# Substitutions in a minibinder against a DUF1896 family protein

The target was a DUF1896 family protein from Bacteroidales.

Target sequence: METPKKYGEPDFYIGYLREHLKEHHFDKENTQKFIENRVDDALDTYTGEFASGRPPYICHELAMRTLLEKLYVSRFDIIYHIIEEDCWLRLDPSVWEVTAVHFASDREINAILDKYGADGGFLEKEAYPAMRLELLGILNEKLDGYEL

Starting minibinder: DKQFELLLLIMKDFMKQNPGPDEVKSFREKQVDVLYEKVKDGDPDEVVEKLRERFNSKYGDDEELRELAEKLLDLLKEKLKEEAAR

A model of the two together, with the target as the first chain:
Amino acid sequence: METPKKYGEPDFYIGYLREHLKEHHFDKENTQKFIENRVDDALDTYTGEFASGRPPYICHELAMRTLLEKLYVSRFDIIYHIIEEDCWLRLDPSVWEVTAVHFASDREINAILDKYGADGGFLEKEAYPAMRLELLGILNEKLDGYEL
Amino acid sequence: DKQFELLLLIMKDFMKQNPGPDEVKSFREKQVDVLYEKVKDGDPDEVVEKLRERFNSKYGDDEELRELAEKLLDLLKEKLKEEAAR
Repeated sequence: METPKKYGEPDFYIGYLREHLKEHHFDKENTQKFIENRVDDALDTYTGEFASGRPPYICHELAMRTLLEKLYVSRFDIIYHIIEEDCWLRLDPSVWEVTAVHFASDREINAILDKYGADGGFLEKEAYPAMRLELLGILNEKLDGYEL
Repeated sequence: DKQFELLLLIMKDFMKQNPGPDEVKSFREKQVDVLYEKVKDGDPDEVVEKLRERFNSKYGDDEELRELAEKLLDLLKEKLKEEAAR
């Protein structure tokens, strides 16, 4: 197995996490302090597994799991997906992102997401349909308010 | 046309959530990027004036929306001039 320069390198994990947080709109986590703490944890995983004799590509995979813990599916991602699947006739694609960012900060929408335990990890497959229907109801109500 | 109006209505609702200064700045920048991609080949002064005229014809009496619109248009104008100078 090849050992790419990115494996175990602090600058790679810092850059990767910063871009990942930006892309998925984990805005509260996109701070210097949070990134530093997560990268430190990922590097601890890498070095610990390497010292245990694991090959570098396994150490890297495990470090990435540490780096991205509960950062797989953001509240933005959930809302963006619902807009894309169910509201695309109402909203031009050019505004889907800013609309999803706005709704992800909305108090009523966050109350629903809290109820279903949306914490950045993967959602339970059985709970998703009920959450989606509640979210879609609120989204349509708000879009009706914009006369869309 | 309707996108500028939608962005302002969304911004008004966003402001009701009492966001922090950094959140407002970040969100406004995203809105500018949406508008910029639509009008990036246009003359900065002409684009901004056209959007202002369309906004004022419908929402000119709404002081809150007018203030949000002028701030967004100022930032759009700056971005258009900045990118044209590149």

All structures and outcomes here were predicted computationally, and none was tested in the laboratory.

## 1. I10M

In the binder's first helix, I10 lay against target residues T99, H102 and Y146. Replacing it with methionine was predicted to stabilize the complex greatly, and this mutant became the working design. M10 touched the same residues, so the gain probably came from fit: methionine is flexible and lacks isoleucine's branch at the β-carbon, next to the backbone.

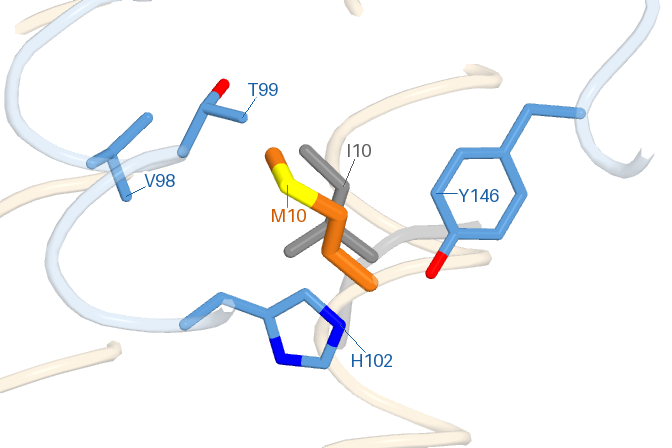
I10M, with the old side chain in gray, the new one in orange, and target V98, T99, H102 and Y146 in blue. Dashes in these pictures mark polar contacts in a single prediction; only those that persist from model to model count as bonds in the text.

## 2. M10H

Histidine replaced the methionine lying against target T99, H102 and Y146. Predicted affinity was essentially unchanged, and M10 stayed. H10 kept those neighbors, reached target F103 and formed hydrogen bonds to target T99 and Y146. These bonds may have just repaid the cost of burying a polar ring.

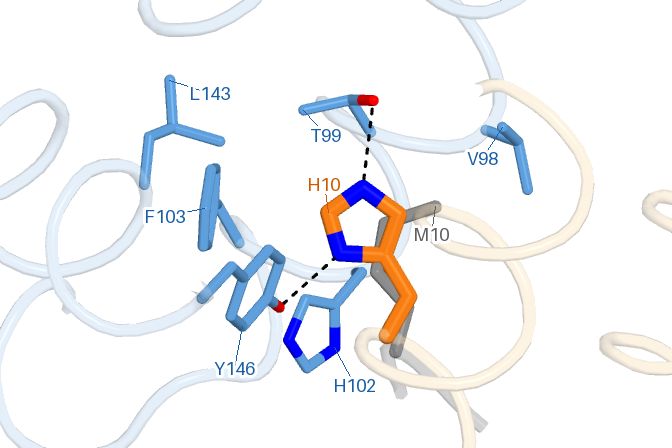
M10H with target T99, H102, F103 and Y146.

## 3. Q17K/R28F

Binder Q17 grazed target S105 and R107, while R28, in the binder's second helix, had no lasting target contact. The pair was predicted to impair binding severely and was dropped. No reliable binding arrangement emerged, leaving each substitution's role unclear.

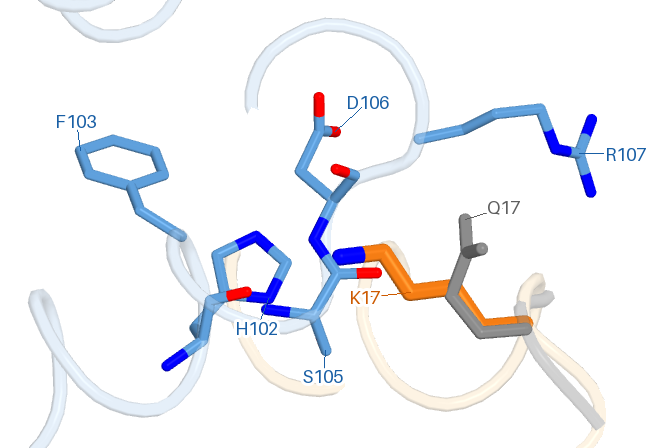
Q17K with target H102, S105, D106 and R107.

## 4. M10Y/F14D

Binder M10 contacted target T99, H102 and Y146, and F14, one helical turn along, rested on target H102 and S105. Predicted affinity decreased sharply, so neither substitution was kept. The mutant could not be placed with confidence. Tyrosine may have been too bulky, or aspartate may have brought an unwelcome charge to the interface.

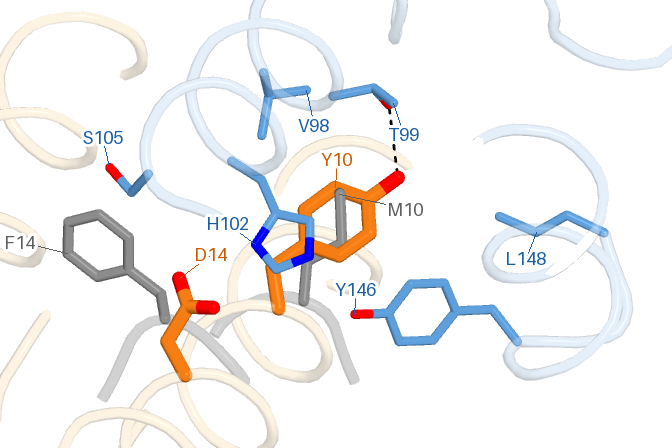
M10Y/F14D with target T99, H102, S105 and Y146.

## 5. M10F/D13T

This mutant altered both the methionine against target T99, H102 and Y146 and binder D13, which hydrogen-bonded to that tyrosine. It was predicted to destabilize the complex greatly and was set aside, its contacts uncertain. A rigid phenyl ring might have fitted poorly, or threonine might have lost the hydrogen bond.

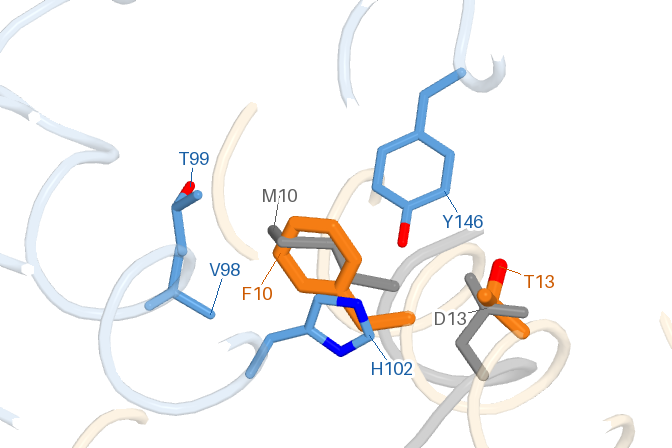
M10F/D13T with target V98, T99, H102 and Y146.

## 6. Q17K/K25F

Lysine again replaced the glutamine near target S105 and R107, now alongside a substitution at binder K25, which had no regular target partner. Predicted affinity decreased, and the working design stood. K17 hydrogen-bonded to target S105, binder V34 gained contact with target V98, and F25 stayed off the interface. These contacts did not explain the loss, though its smaller size suggested that R28F had been more harmful than K25F.

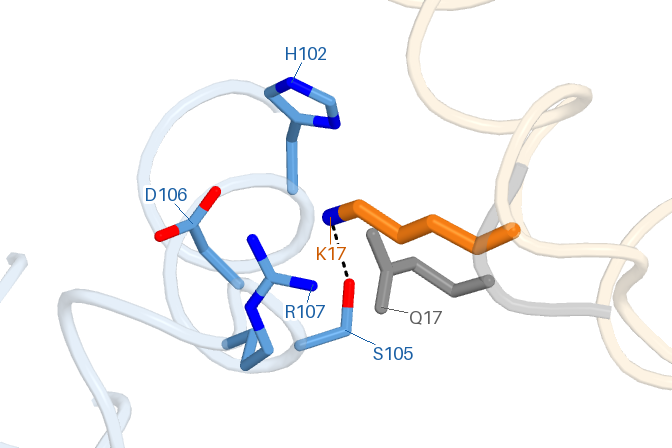
Q17K with target H102, S105, D106 and R107.

## 7. V34Y/K58H

In the working design, V34 of the second helix leaned on target S94, while K58 of the third made no persistent target contact. The substitutions were predicted to impair binding severely and were discarded. No dependable bound structure resulted. Crowding by the much larger tyrosine was plausible, but its effect was not isolated.

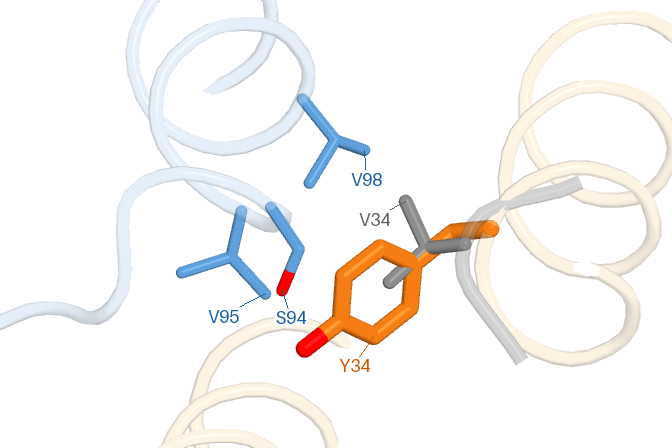
V34Y with target S94, V95 and V98.

## 8. D13Y/F27G

Binder D13 hydrogen-bonded to target Y146, and binder F27 covered target V98, V101 and H102. Predicted affinity decreased steeply, and both original residues stayed. The new interface was unresolved, but losing either the aspartate's bond or the ring's nonpolar surface could have been costly.

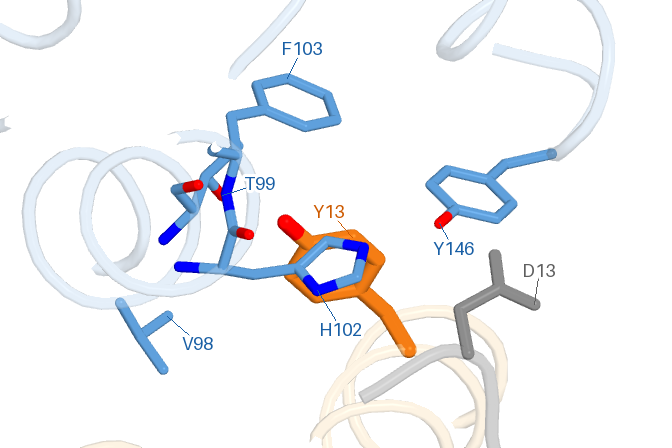
D13Y with target T99, H102, F103 and Y146.

## 9. L7G

L7, in the binder's first helix, only brushed target V98. Glycine here was predicted to destabilize the complex greatly and was not adopted. The binder had no well-defined placement. So light a contact hardly explained the loss; leucine may have supported the binder's own fold, and glycine tends to weaken helices.

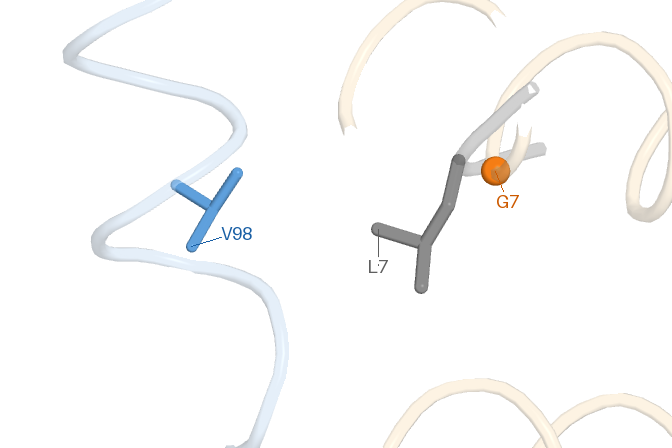
L7G with target V98.

## 10. F27E

Glutamate replaced the second-helix phenylalanine resting on target V98, V101 and H102. This was predicted to impair binding severely, so F27 was retained. Although no trustworthy arrangement was found, a charged group would probably be poorly accommodated against two valines. A need for nonpolar bulk would also fit the earlier mutant containing F27G.

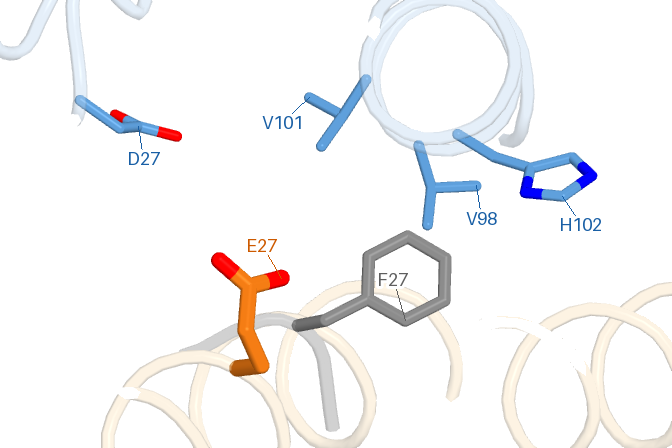
F27E with target D27, V98, V101 and H102.

## 11. K38Q/E63P

Binder K38 lightly touched target D92 and S94, while E63, in the fourth helix, lay off the interface. Predicted affinity increased, and both substitutions entered the working design. Q38 just reached target S94, P63 made no lasting target contact, and binder V34 gained contact with target V98. The second helix may have settled more favorably, but neither substitution could be credited alone.

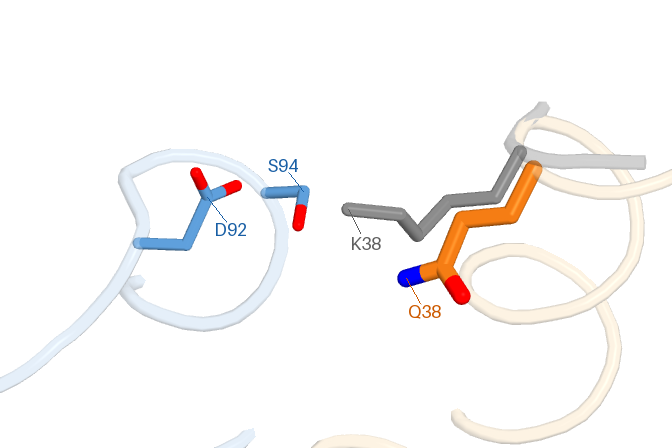
K38Q with target D92 and S94.

## 12. E5G/F14G

Both positions lay in the binder's first helix, where E5 had no consistent target partner and F14 now only skimmed target H102 and S105. The two glycines were predicted to improve binding and were carried forward. G5 remained off the target, and G14 grazed target H102. Binder D13 now rested on that histidine but also approached the like-charged target D106. Removing the ring may have allowed a closer fit, though E5G could also have contributed.

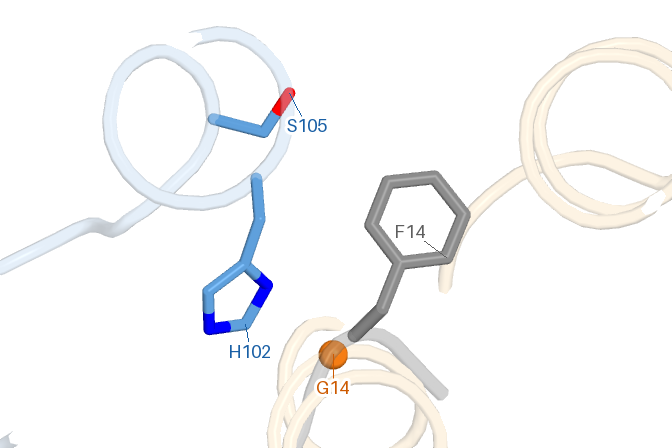
F14G with target H102 and S105.

## 13. K2H/D13P

Binder K2 had no stable target contact, whereas D13 lay against target H102 and Y146 and hydrogen-bonded to the latter. The pair was predicted to destabilize the complex greatly and was dropped. The bound geometry was uncertain. Proline, which cannot supply that side-chain bond, may also have distorted the first helix.

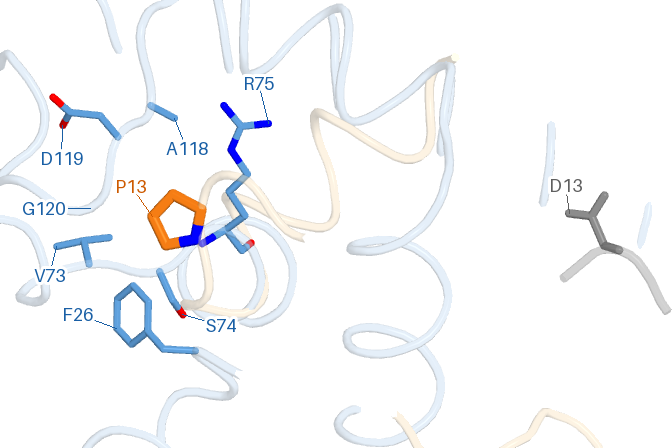
D13P, with target F26, V73, S74, R75 and D119 among the residues drawn.

## 14. L35I

L35, in the binder's second helix, did not regularly touch the target. Its isomer isoleucine left predicted affinity about the same, and leucine stayed. I35 was likewise off the interface. Binder Q17 gained a hydrogen bond to the backbone of target R107, without evident benefit.

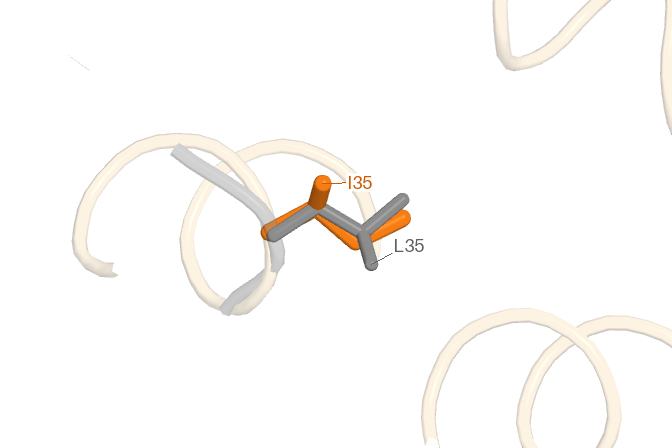
L35I, with no target residue near enough to draw.

## 15. L68Q

Binder L68 sat in the fourth helix without a lasting target partner. Glutamine was predicted to have little effect on binding and was not kept. It added no contacts, and the position apparently tolerated a polar side chain.

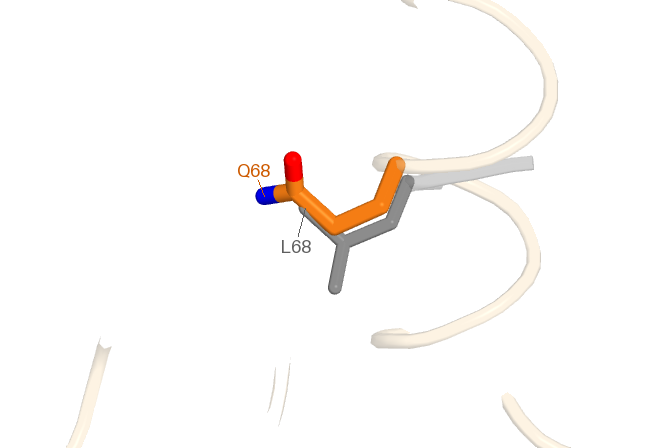
L68Q, with no target residue within drawing range.

## 16. M10N/Q38T

Binder M10 lay against target T99, H102 and Y146, now with a backbone hydrogen bond to H102, while Q38 brushed target S94. Predicted affinity decreased greatly, leaving the working design in place. New contacts could not be assigned reliably. Asparagine may have been too short and polar to fill methionine's space, although Q38T could have shared responsibility.

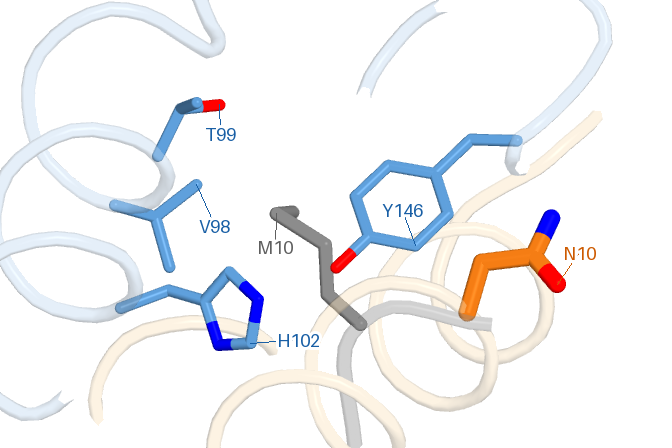
M10N with target V98, T99, H102 and Y146.

## 17. K2G

K2, near the binder's amino terminus, had no persistent target contact. With glycine, predicted affinity hardly changed, and lysine was retained. G2 did not engage the target either, and flexibility probably cost little at the end of a helix.

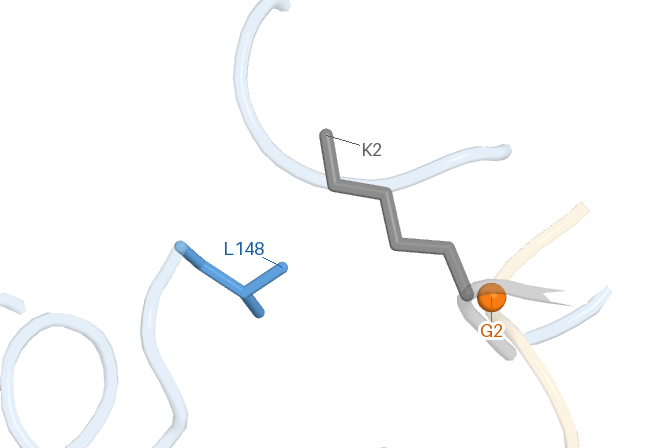
K2G with target L148.

## 18. L9I/M10V

Binder L9 and M10 both touched target Y146, with M10 also meeting target T99 and H102. The substitutions were predicted to impair binding severely and were discarded. No convincing complex was modelled. Both new residues were β-branched, which can strain a helix, and a poor fit for valine would agree with isoleucine's earlier disadvantage at position 10.

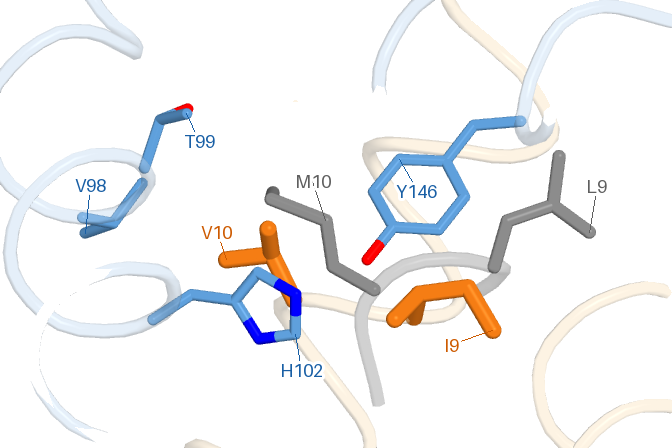
L9I/M10V with target V98, T99, H102 and Y146.

## 19. L9P

Proline replaced the binder's L9, which rested on target Y146. This was predicted to destabilize the complex, so leucine remained. P9 still touched the tyrosine, but binder Q3 traded its hydrogen bond to target S94 for bonds to the target backbone at R90 and D92, and met target L91. Proline may have bent the start of the helix.

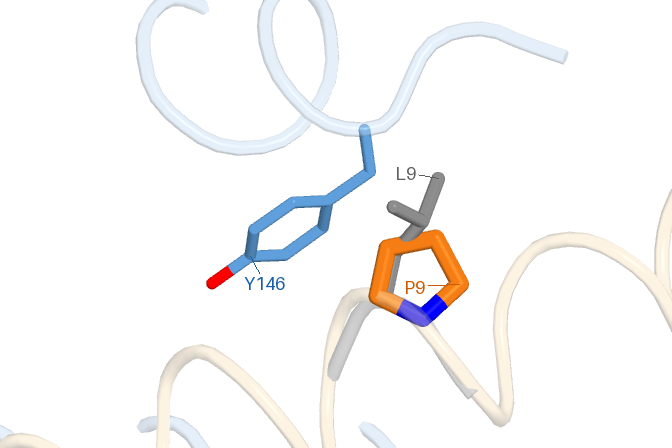
L9P with target Y146.

## The resulting design

The best design was mutant 12, carrying E5G/I10M/F14G/K38Q/E63P. Its predicted affinity was far above that of the starting minibinder, and its interface was modelled with confidence.

Final sequence: DKQFGLLLLMMKDGMKQNPGPDEVKSFREKQVDVLYEQVKDGDPDEVVEKLRERFNSKYGDDPELRELAEKLLDLLKEKLKEEAAR

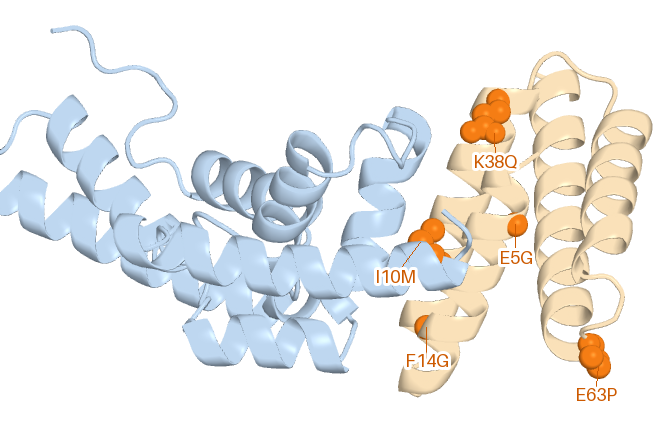
The final complex, with the target in pale blue, the binder in pale orange, and side chains differing from the start as orange spheres.

## What this target wanted from a binder

The predictions favored mainly nonpolar coverage of target V98, T99, V101, H102 and Y146 by the binder's first two helices. Binder position 10 did best with methionine or histidine, both moderately sized and without a β-branch. Position 27 favored a large hydrophobic side chain. Binder L6 and L9 covered target Y146, K30 met target V101, and V34 met target V98. Binder L7 mattered despite its slight contact.

Polar binder residues surrounded this patch. Q3, D13, Q17 and Y59 hydrogen-bonded to target S94, Y146, the R107 backbone and E147, respectively, and binder K58 formed a salt bridge with target E147. None was varied alone, so their individual importance remained uncertain. Binder position 14 needed no aromatic ring, at least alongside E5G.

Within the binder, the predictions disfavored glutamate at 27, glycine at 7, isoleucine at 10 and proline inside the first helix. With less certainty, since the substitutions came in pairs, they also disfavored phenylalanine, tyrosine, asparagine or valine at 10, replacement of D13, lysine at 17 and tyrosine at 34.